Designing a minibinder against Hda

A tyrosine on a beta strand stands out in the binding site of Hda, the DnaA regulatory inactivator of the Klebsiella/Raoultella group. Hydrophobic side chains lie nearby, and helices flank the sheet.

Target sequence: MGYVPLDKRTWFVPEVLEGMEQLSLVCIDNIECAAGDEPWEMAIFNLYNRILESGKTRLLITGDSPPRQLNLGLADLASRLDWGQIYKLQPLSDEDKLQALQLRARLRGFEMPEDVCRFLLKRLDREMRSLFMTLDQLDRASITAQRKLTIPFVKEILKL

Starting binder, 64 residues: MSDSDYKFDELENIVMYLIPPFFGFPPKVEDILAAFEFHFKEKGFDPVITEVALKQLKKLIEEQ

Folding the sequences together gives this model.
């Protein structure tokens, strides 16, 4: 498997793509970073064509916008990206964030009650790094106090 | 700090172009999810965020 982070493309040369059509999977990340970079665009286009000829490599390319909006200098590369299956991921919804909190708790060996999770999402910064740090704090406090996580206890710990 | 600074909320603005190795045959859902799991891991997403993102992606694929 190969991974090519184009947001760091100045750390290596486009020739690193040579021979990648022999791999089962190649991931090219952040293609918008190579827009207008003719050596990189040409190298990606040539790799695409070698993969089509070999027929054994799965190619995953990610970017920040649909293919026609990438402002690629090489029009043939832009049209090739349109041939693929295109998926757009969405930001985490509140339900996604609730599931993440509960999964994180289970991996640490405890259960986060749904009402506590929803309370945290309503009262705190909804950024997941902050939510996970708060969850870790609540876990440690619950163990130390030998108390179950309830909304009154959580308010006590977080000084709400 | 020891800094495996995982990425947490960078799912917005990821547009993905999967190019199958076989013309005329769509890839299996499991193969698509495995490719994205590899991508998220290499990109440095938190493992919990990766799992939730893969569940979202599975729904997207199955709705097509």
């Amino acid at each position: 498997m190969g991974y090519v982070p184009l947001d760091k493309r100045t750390w290596f040369v486009p020739e690193v793509l040579e021979g990648m059509e022999q791999l089962s999977l190649v991931c090219i990340d952040n293609i918008e970073c190579a827009a207008g970079d003719e050596p990189w665009e040409m190298a990606i286009f040539n790799l695409y064509n070698r993969i089509l000829e070999s027929g054994k490599t799965r190619l995953l390319i990610t970017g920040d916008s649909p293919p026609r909006q990438l402002n690629l200098g090489l029009a043939d590369l832009a049209s090739r990206l349109d041939w693929g299956q295109i998926y757009k991921l969405q930001p985490l919804s509140d339900e996604d964030k609730l599931q993440a909190l509960q999964l994180r708790a289970r991996l640490r060996g405890f259960e986060m009650p749904e009402d506590v999770c929803r309370f945290l999402l309503k009262r705190l910064d909804r950024e997941m790094r902050s939510l996970f740090m708060t969850l870790d704090q609540l876990d440690r406090a619950s163990i130390t106090a030998q108390r179950k996580l309830t909304i009154p206890f959580v308010k006590e710990i977080l000084k709400l | 700090m020891s800094d495996s600074d995982y990425k947490f909320d960078e799912l917005e603005n990821i547009v993905m172009y999967l190019i199958p190795p076989f013309f005329g045959f769509p890839p299996k859902v499991e193969d698509i999810l495995a490719a994205f799991e590899f991508h998220f891991k290499e990109k440095g997403f938190d493992p919990v965020i990766t799992e939730v993102a893969l569940k979202q992606l599975k729904k997207l694929i199955e709705e097509q």

The starting binder pairs its single strand with target strands on both sides, while two of its three helices touch that tyrosine, target Tyr87. All structures and binding effects here come from computation, with nothing measured. Each design alters the running best, initially the starting binder, and is compared with it. Substituted residues always belong to the binder.

1. The substitution is phenylalanine 8 to valine, in the first helix, where the ring packs against target Met128, Arg129 and Phe132. Predicted binding is essentially unchanged, so the starting binder stays. Valine reaches the same three residues, suggesting that a ring is unnecessary here.

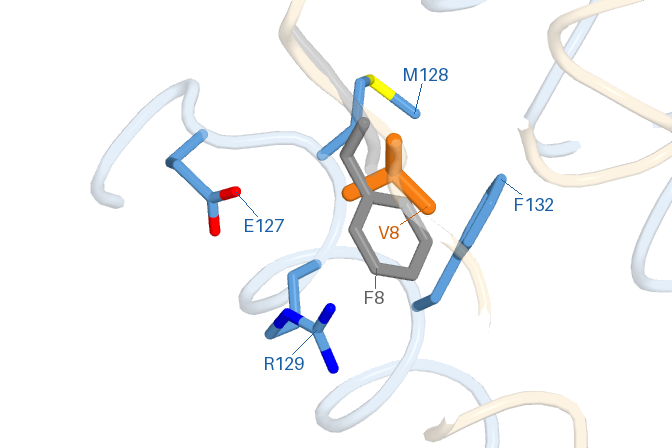
Phenylalanine 8 to valine near target Met128, Arg129 and Phe132, with the old side chain gray, the new one orange and target residues blue. These views use one predicted model apiece and draw its polar contacts as dashes; the text counts only contacts that most of the models share.

2. This design combines phenylalanine 36 to tyrosine, aspartate 46 to isoleucine and leucine 60 to tyrosine. Binder Phe36, in the second helix, rests on target Leu60 and Tyr87; loop residue Asp46 grazes target Arg104 and Phe132; binder Leu60, in the third helix, meets target Leu89. The combination is predicted to diminish binding greatly and is dropped. Ile46 packs on target Phe132 and Tyr60 on target Tyr87, but Tyr36 only brushes target Leu89. Its hydroxyl may suit this greasy surface poorly, though no substitution is isolated.

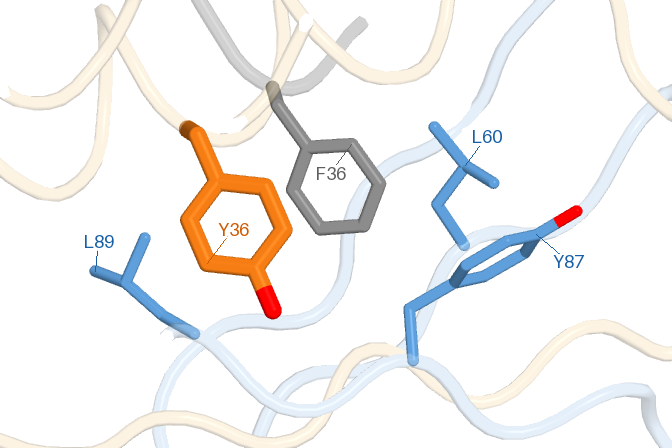
Phenylalanine 36 to tyrosine, with target Leu60, Tyr87 and Leu89.

3. Next come tyrosine 17 to arginine, leucine 60 to tryptophan and isoleucine 61 to leucine. Strand residue Tyr17 packs on target Ile61, Pro67 and Ile86, while the other two touch target Leu89 and Tyr87 respectively. Predicted binding holds level, and none is kept. Arg17 makes little contact, and Trp60 and Leu61 both lie on target Tyr87, perhaps compensating.

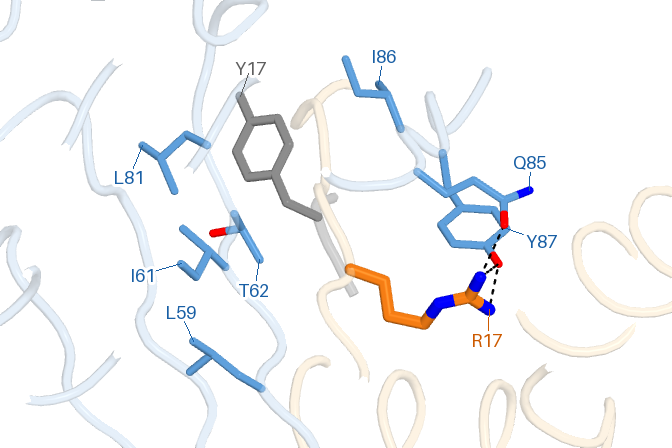
Tyrosine 17 to arginine, with target Ile61, Gln85 and Ile86.

4. Here the substitutions are aspartate 9 to tyrosine, phenylalanine 36 to valine and valine 52 to histidine. The old residues contact target Met128, Leu60 with Tyr87, and Asp96 with Ala100, respectively. No real change in binding is predicted, so the running best stands. Tyr9 finds target Arg129 and Phe132, and His52 target Leu92 and Asp96, possibly offsetting the packing that Val36 gives up.

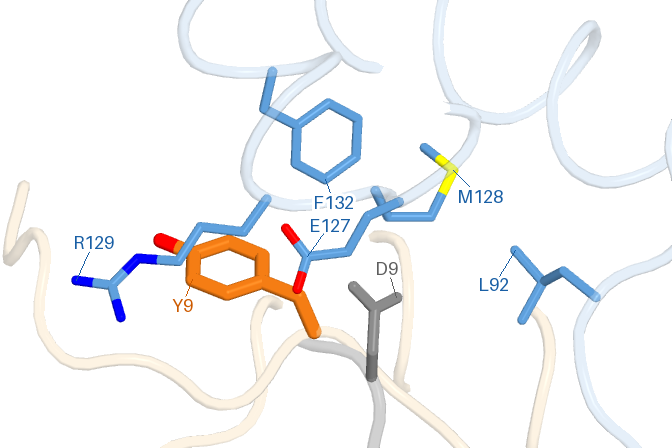
Aspartate 9 to tyrosine, with target Met128, Arg129 and Phe132.

5. Phenylalanine 8 to histidine accompanies tyrosine 17 to leucine and phenylalanine 22 to valine. Binder Phe8 and Tyr17 pack as described above, and loop residue Phe22 skims target Gly55. Binding is predicted to stay similar, and the set is left behind. His8 and Val22 contribute little contact, but Leu17 keeps a backbone bond to target Ile61 and reaches target Leu81. This pose apparently tolerates several side chains at positions 8 and 17.

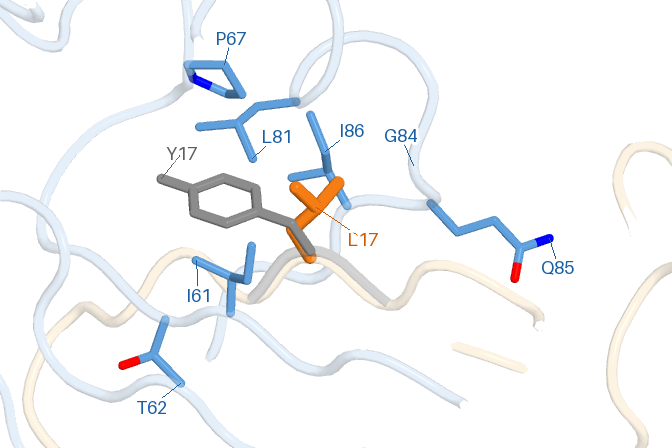
Tyrosine 17 to leucine, with target Ile61, Leu81 and Gly84.

6. Valine 15 to proline alters a residue just before the strand that bonds through its backbone to target Gly63 and touches target Ser65. The predicted effect is neutral, and valine stays. Proline, lacking an amide hydrogen, loses that bond. A new backbone bond between binder Tyr17 and target Tyr87 may make up for it.

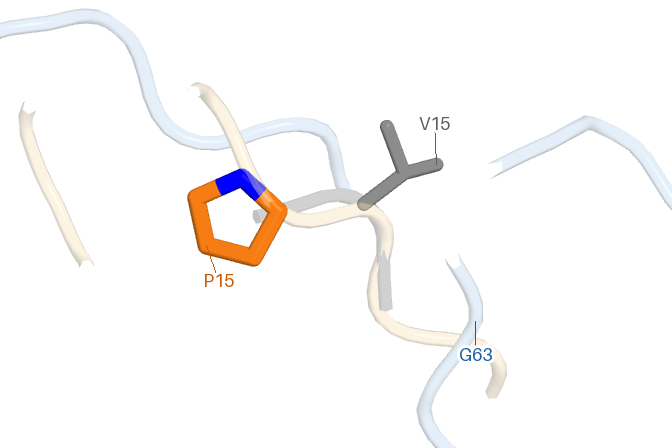
Valine 15 to proline near target Gly63, with the old binder laid onto the new pose.

7. This design joins leucine 11 to phenylalanine, isoleucine 14 to proline and valine 48 to alanine. Binder Leu11 touches target Leu92, binder Ile14 bonds to the backbone of target Leu89, and binder Val48 packs on target Ala100, Leu103, Arg104 and Phe132. Predicted binding hardly moves, so none is adopted. Phe11 and Pro14 add packing on target Leu89 while Ala48 loses target Phe132, plausibly an even trade.

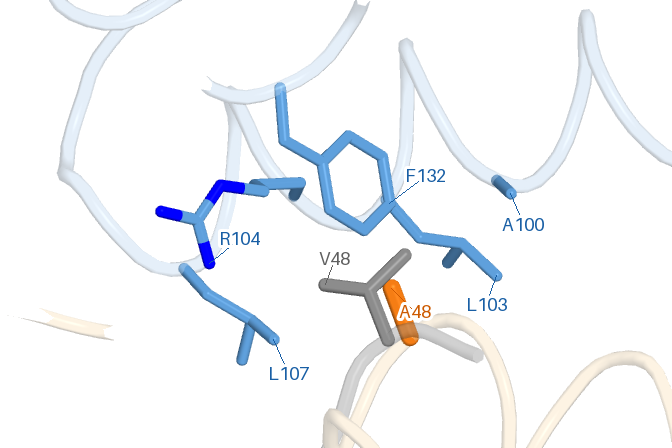
Valine 48 to alanine, with target Ala100, Leu103, Arg104 and Phe132.

8. The substitutions are proline 20 to valine, glutamate 42 to glutamine and isoleucine 49 to leucine. Strand residue Pro20 has no lasting contact, binder Glu42 touches target Tyr3, and binder Ile49 packs on target Leu92, Met128 and Phe132. Together they are predicted to boost binding greatly, and all three enter the running best. Gln42 and Leu49 keep the same partners, whereas Val20 packs on target Leu60 and Tyr87 and bonds to the backbone of target Gln85. The strand's pairing slides by two residues, and binder Glu12 gains a salt bridge to target Lys97. Valine's amide hydrogen may enable this new register, although it is never tested alone.

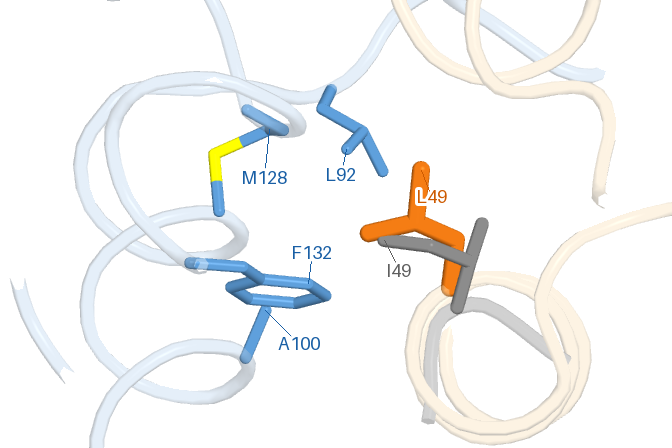
Isoleucine 49 to leucine, with target Leu92, Met128 and Phe132.

9. Glutamate 12 to phenylalanine replaces the first-helix residue that now pairs with target Lys97 and bonds to the backbones of target Leu92 and Met128. It is predicted to diminish binding sharply, so glutamate stays. The ring settles on target Leu89, Gln90 and Leu92, and the pose shifts, probably because the charged anchor is gone.

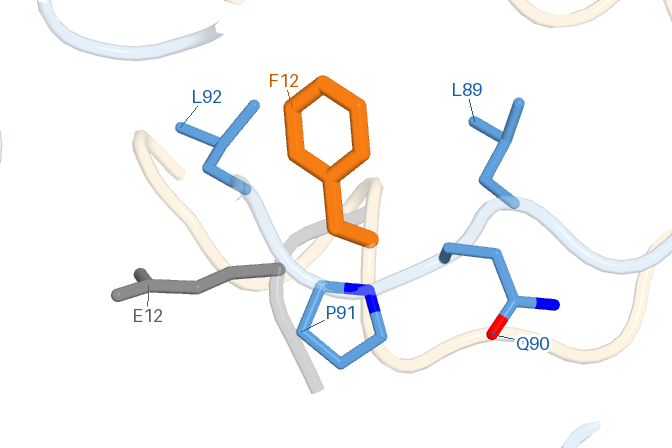
Phenylalanine replacing glutamate 12 near target Leu89, Gln90 and Leu92, with the old binder laid onto the new pose.

10. Methionine 16 to alanine shortens a strand residue that packs on target Thr62 and pairs with the backbone of target Leu89. A large loss of binding is predicted, and the design is dropped. Ala16 pairs with target Tyr87, as position 16 does in the starting binder, suggesting that the longer side chain helps hold the new register.

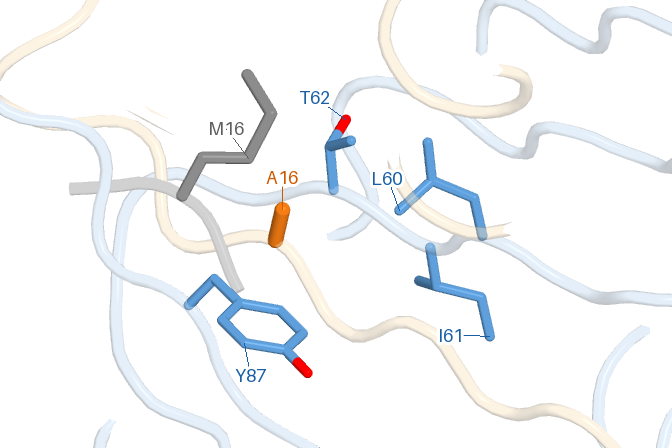
Methionine 16 to alanine near target Thr62 and Tyr87, with the old binder laid onto the new pose.

11. Proline 21 to asparagine changes the residue just past the strand, which rests on target Tyr48 and Leu59. This is predicted to diminish binding heavily, and proline is retained. Asn21 hydrogen-bonds to target Tyr48, Leu59 and Gly84, but binder Phe22 loses its bond to target Tyr48. Proline's rigid, nonpolar ring may matter more than added hydrogen bonds.

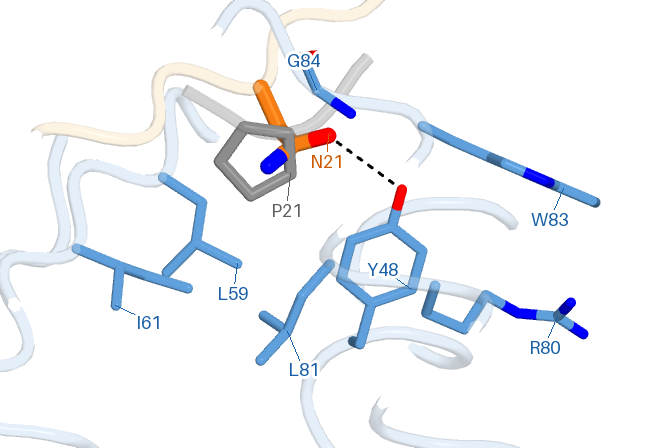
Proline 21 to asparagine, with target Tyr48, Leu59 and Gly84.

12. Leucine 57 to asparagine falls in the third helix, where leucine lies against target Tyr87. Predicted binding drops steeply, leaving the running best in place. Asn57 turns to target Leu89 and bonds to the backbone of target Gln90. A polar amide may be costly amid these hydrophobic side chains.

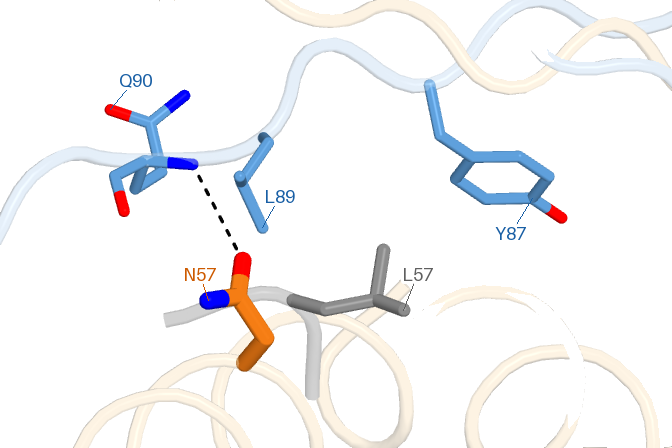
Leucine 57 to asparagine, with target Tyr87, Leu89 and Gln90.

13. Tyrosine 17 to serine removes a ring that now spans target Asp64, Ser65, Pro66 and Lys88, with a backbone bond to target Gly63. The substitution is predicted to diminish binding greatly and is discarded. Ser17 makes only glancing contacts, and binder Glu12 loses its salt bridge. The ring seems to matter in this register, though it is replaceable in the starting pose.

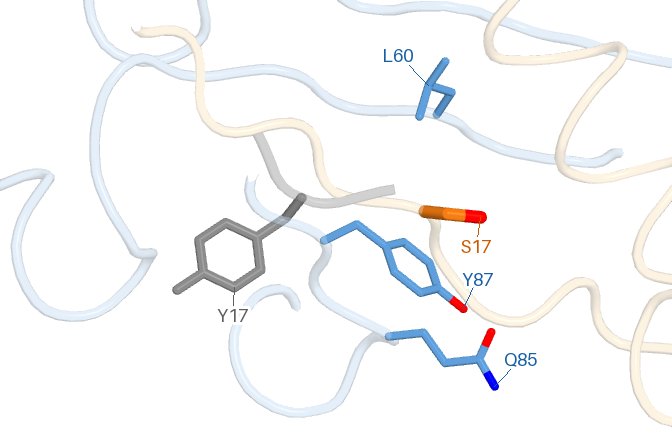
Tyrosine 17 to serine near target Leu60, Gln85 and Tyr87, with the old binder laid onto the new pose.

14. Leucine 18 to lysine affects a strand residue that packs on target Thr62 and Leu89 and pairs with target Tyr87. Predicted binding is much weaker, so leucine stays. Lys18 keeps the backbone bond and lies against target Leu60, Thr62 and Tyr87, probably placing its charge in unwelcoming, largely nonpolar surroundings.

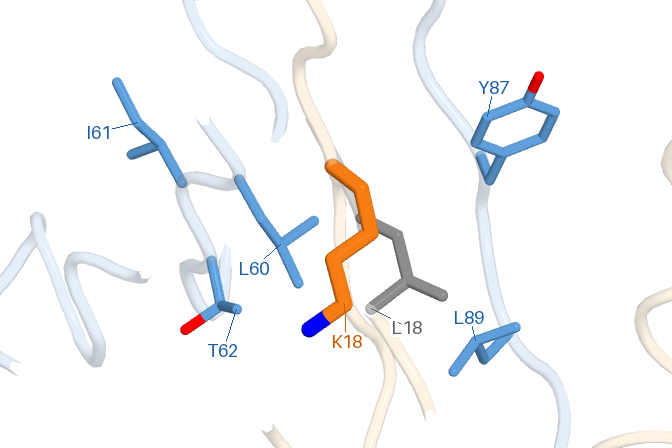
Leucine 18 to lysine, with target Leu60, Thr62, Tyr87 and Leu89.

15. Leucine 18 to glutamine comes with lysine 43 to glutamine and leucine 60 to methionine. Binder Leu18 sits as above, binder Lys43 forms a salt bridge with target Asp29, and binder Leu60 now touches target Tyr87. The trio is predicted to diminish binding severely and is set aside. Met60 keeps its partner and Gln43 hydrogen-bonds to target Tyr3 and Asp29, but Gln18 hardly engages and the starting backbone bonds of residues 14 and 15 return. Polarity at position 18 is again suspect, without being isolated.

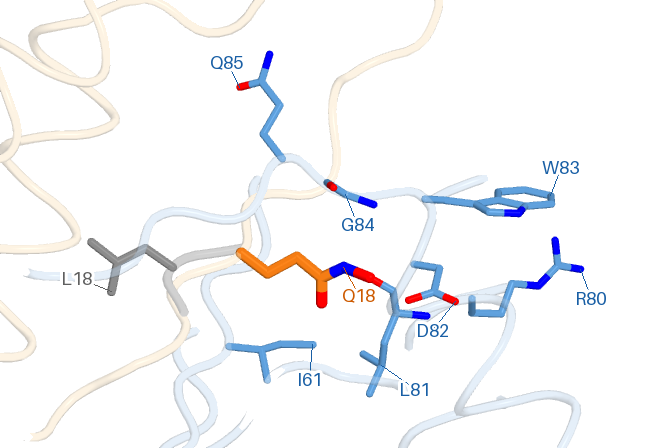
Leucine 18 to glutamine near target Gly84 and Gln85, with the old binder laid onto the new pose.

16. This design unites glutamate 12 to aspartate, isoleucine 19 to phenylalanine and lysine 43 to phenylalanine. Binder Glu12 and Lys43 hold salt bridges, and strand residue Ile19 packs on target Ile61, Pro67 and Leu81. Binding is predicted to fall substantially, and none is kept. Phe19 touches more of the target, but the shorter Asp12 misses target Lys97, and Phe43 leaves target Asp29. Losing both charge pairs may outweigh the added packing.

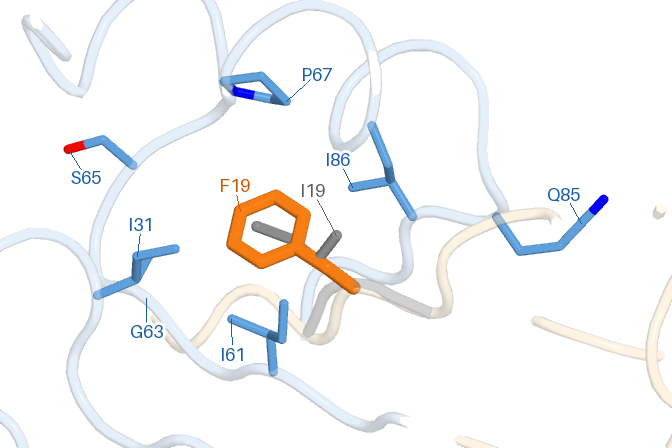
Isoleucine 19 to phenylalanine, with target Ile61, Pro67 and Ile86.

17. Leucine 57 to methionine revisits the third-helix contact with target Tyr87. It is predicted to diminish binding markedly, so leucine remains. Met57 moves to target Leu89, as asparagine does. Polarity therefore cannot explain both results; leucine's branched shape may matter, though the contacts leave this unsettled.

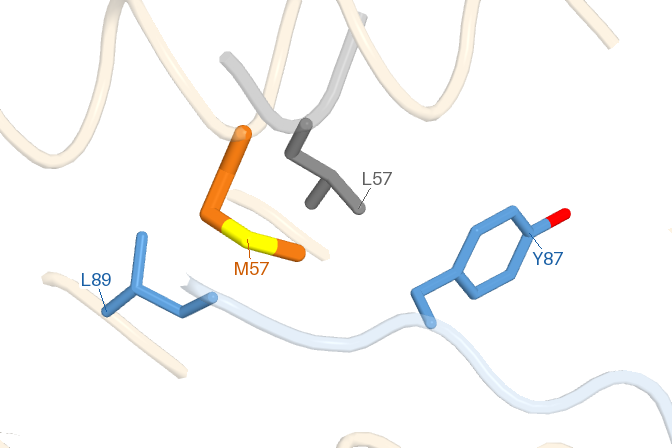
Leucine 57 to methionine, with target Tyr87 and Leu89.

18. Histidine 39 to tryptophan enlarges a second-helix residue that packs on target Cys27, Asp29 and Thr62 and hydrogen-bonds to that aspartate. This is predicted to boost binding, and it joins the running best. Trp39 keeps the hydrogen bond and adds target Leu60 and Leu89. The indole likely covers more hydrophobic surface while still supplying a donor.

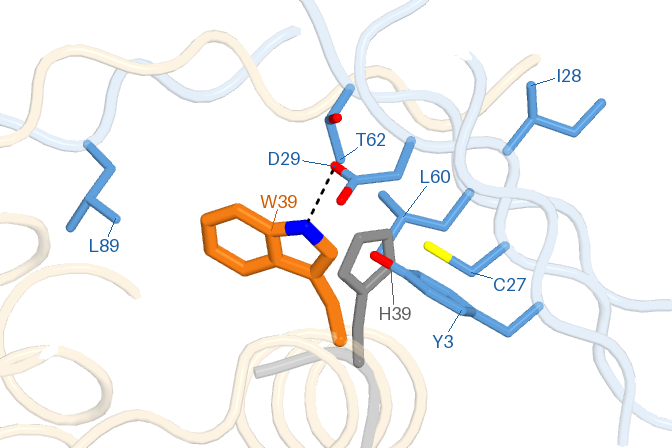
Histidine 39 to tryptophan, with target Cys27, Asp29, Leu60, Thr62 and Leu89.

The best design overall is design 18, carrying Val20, Trp39, Gln42 and Leu49. Its modelled interface is confident, and it is predicted to bind far better than the starting binder.

Final sequence: MSDSDYKFDELENIVMYLIVPFFGFPPKVEDILAAFEFWFKQKGFDPVLTEVALKQLKKLIEEQ

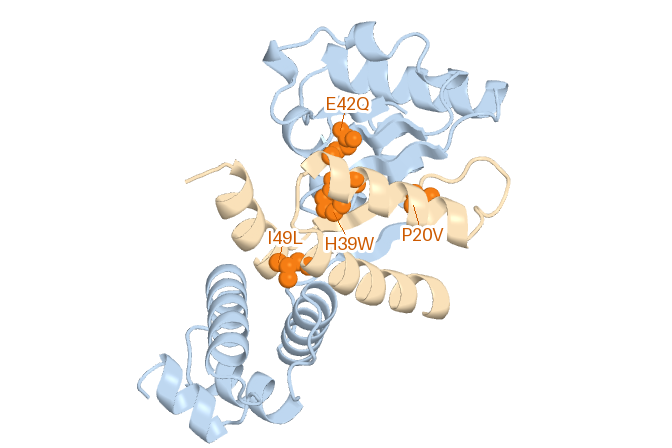
The final complex, with the target pale blue, the binder pale orange and side chains that differ from the start as orange spheres.

The predictions favor a binder strand at positions 16 to 20 that pairs with target Gln85, Tyr87 and Leu89 on one side and Ile61 and Gly63 on the other. On the binder, they favor methionine at 16, tyrosine at 17, leucine at 18, a backbone donor such as valine at 20, and proline at 21. Around the strand, they favor glutamate at 12 to reach target Lys97, tryptophan at 39 to combine packing with a bond to target Asp29, and leucine at 57 beside target Tyr87 and Leu89. Binder Phe36 and Lys43 look worth keeping, though they are changed only in combinations. In this pose, the predictions argue against small side chains at 16 and 17, polar ones at 18 and 21, replacing Leu57 even with methionine, and trading salt bridges for aromatic bulk.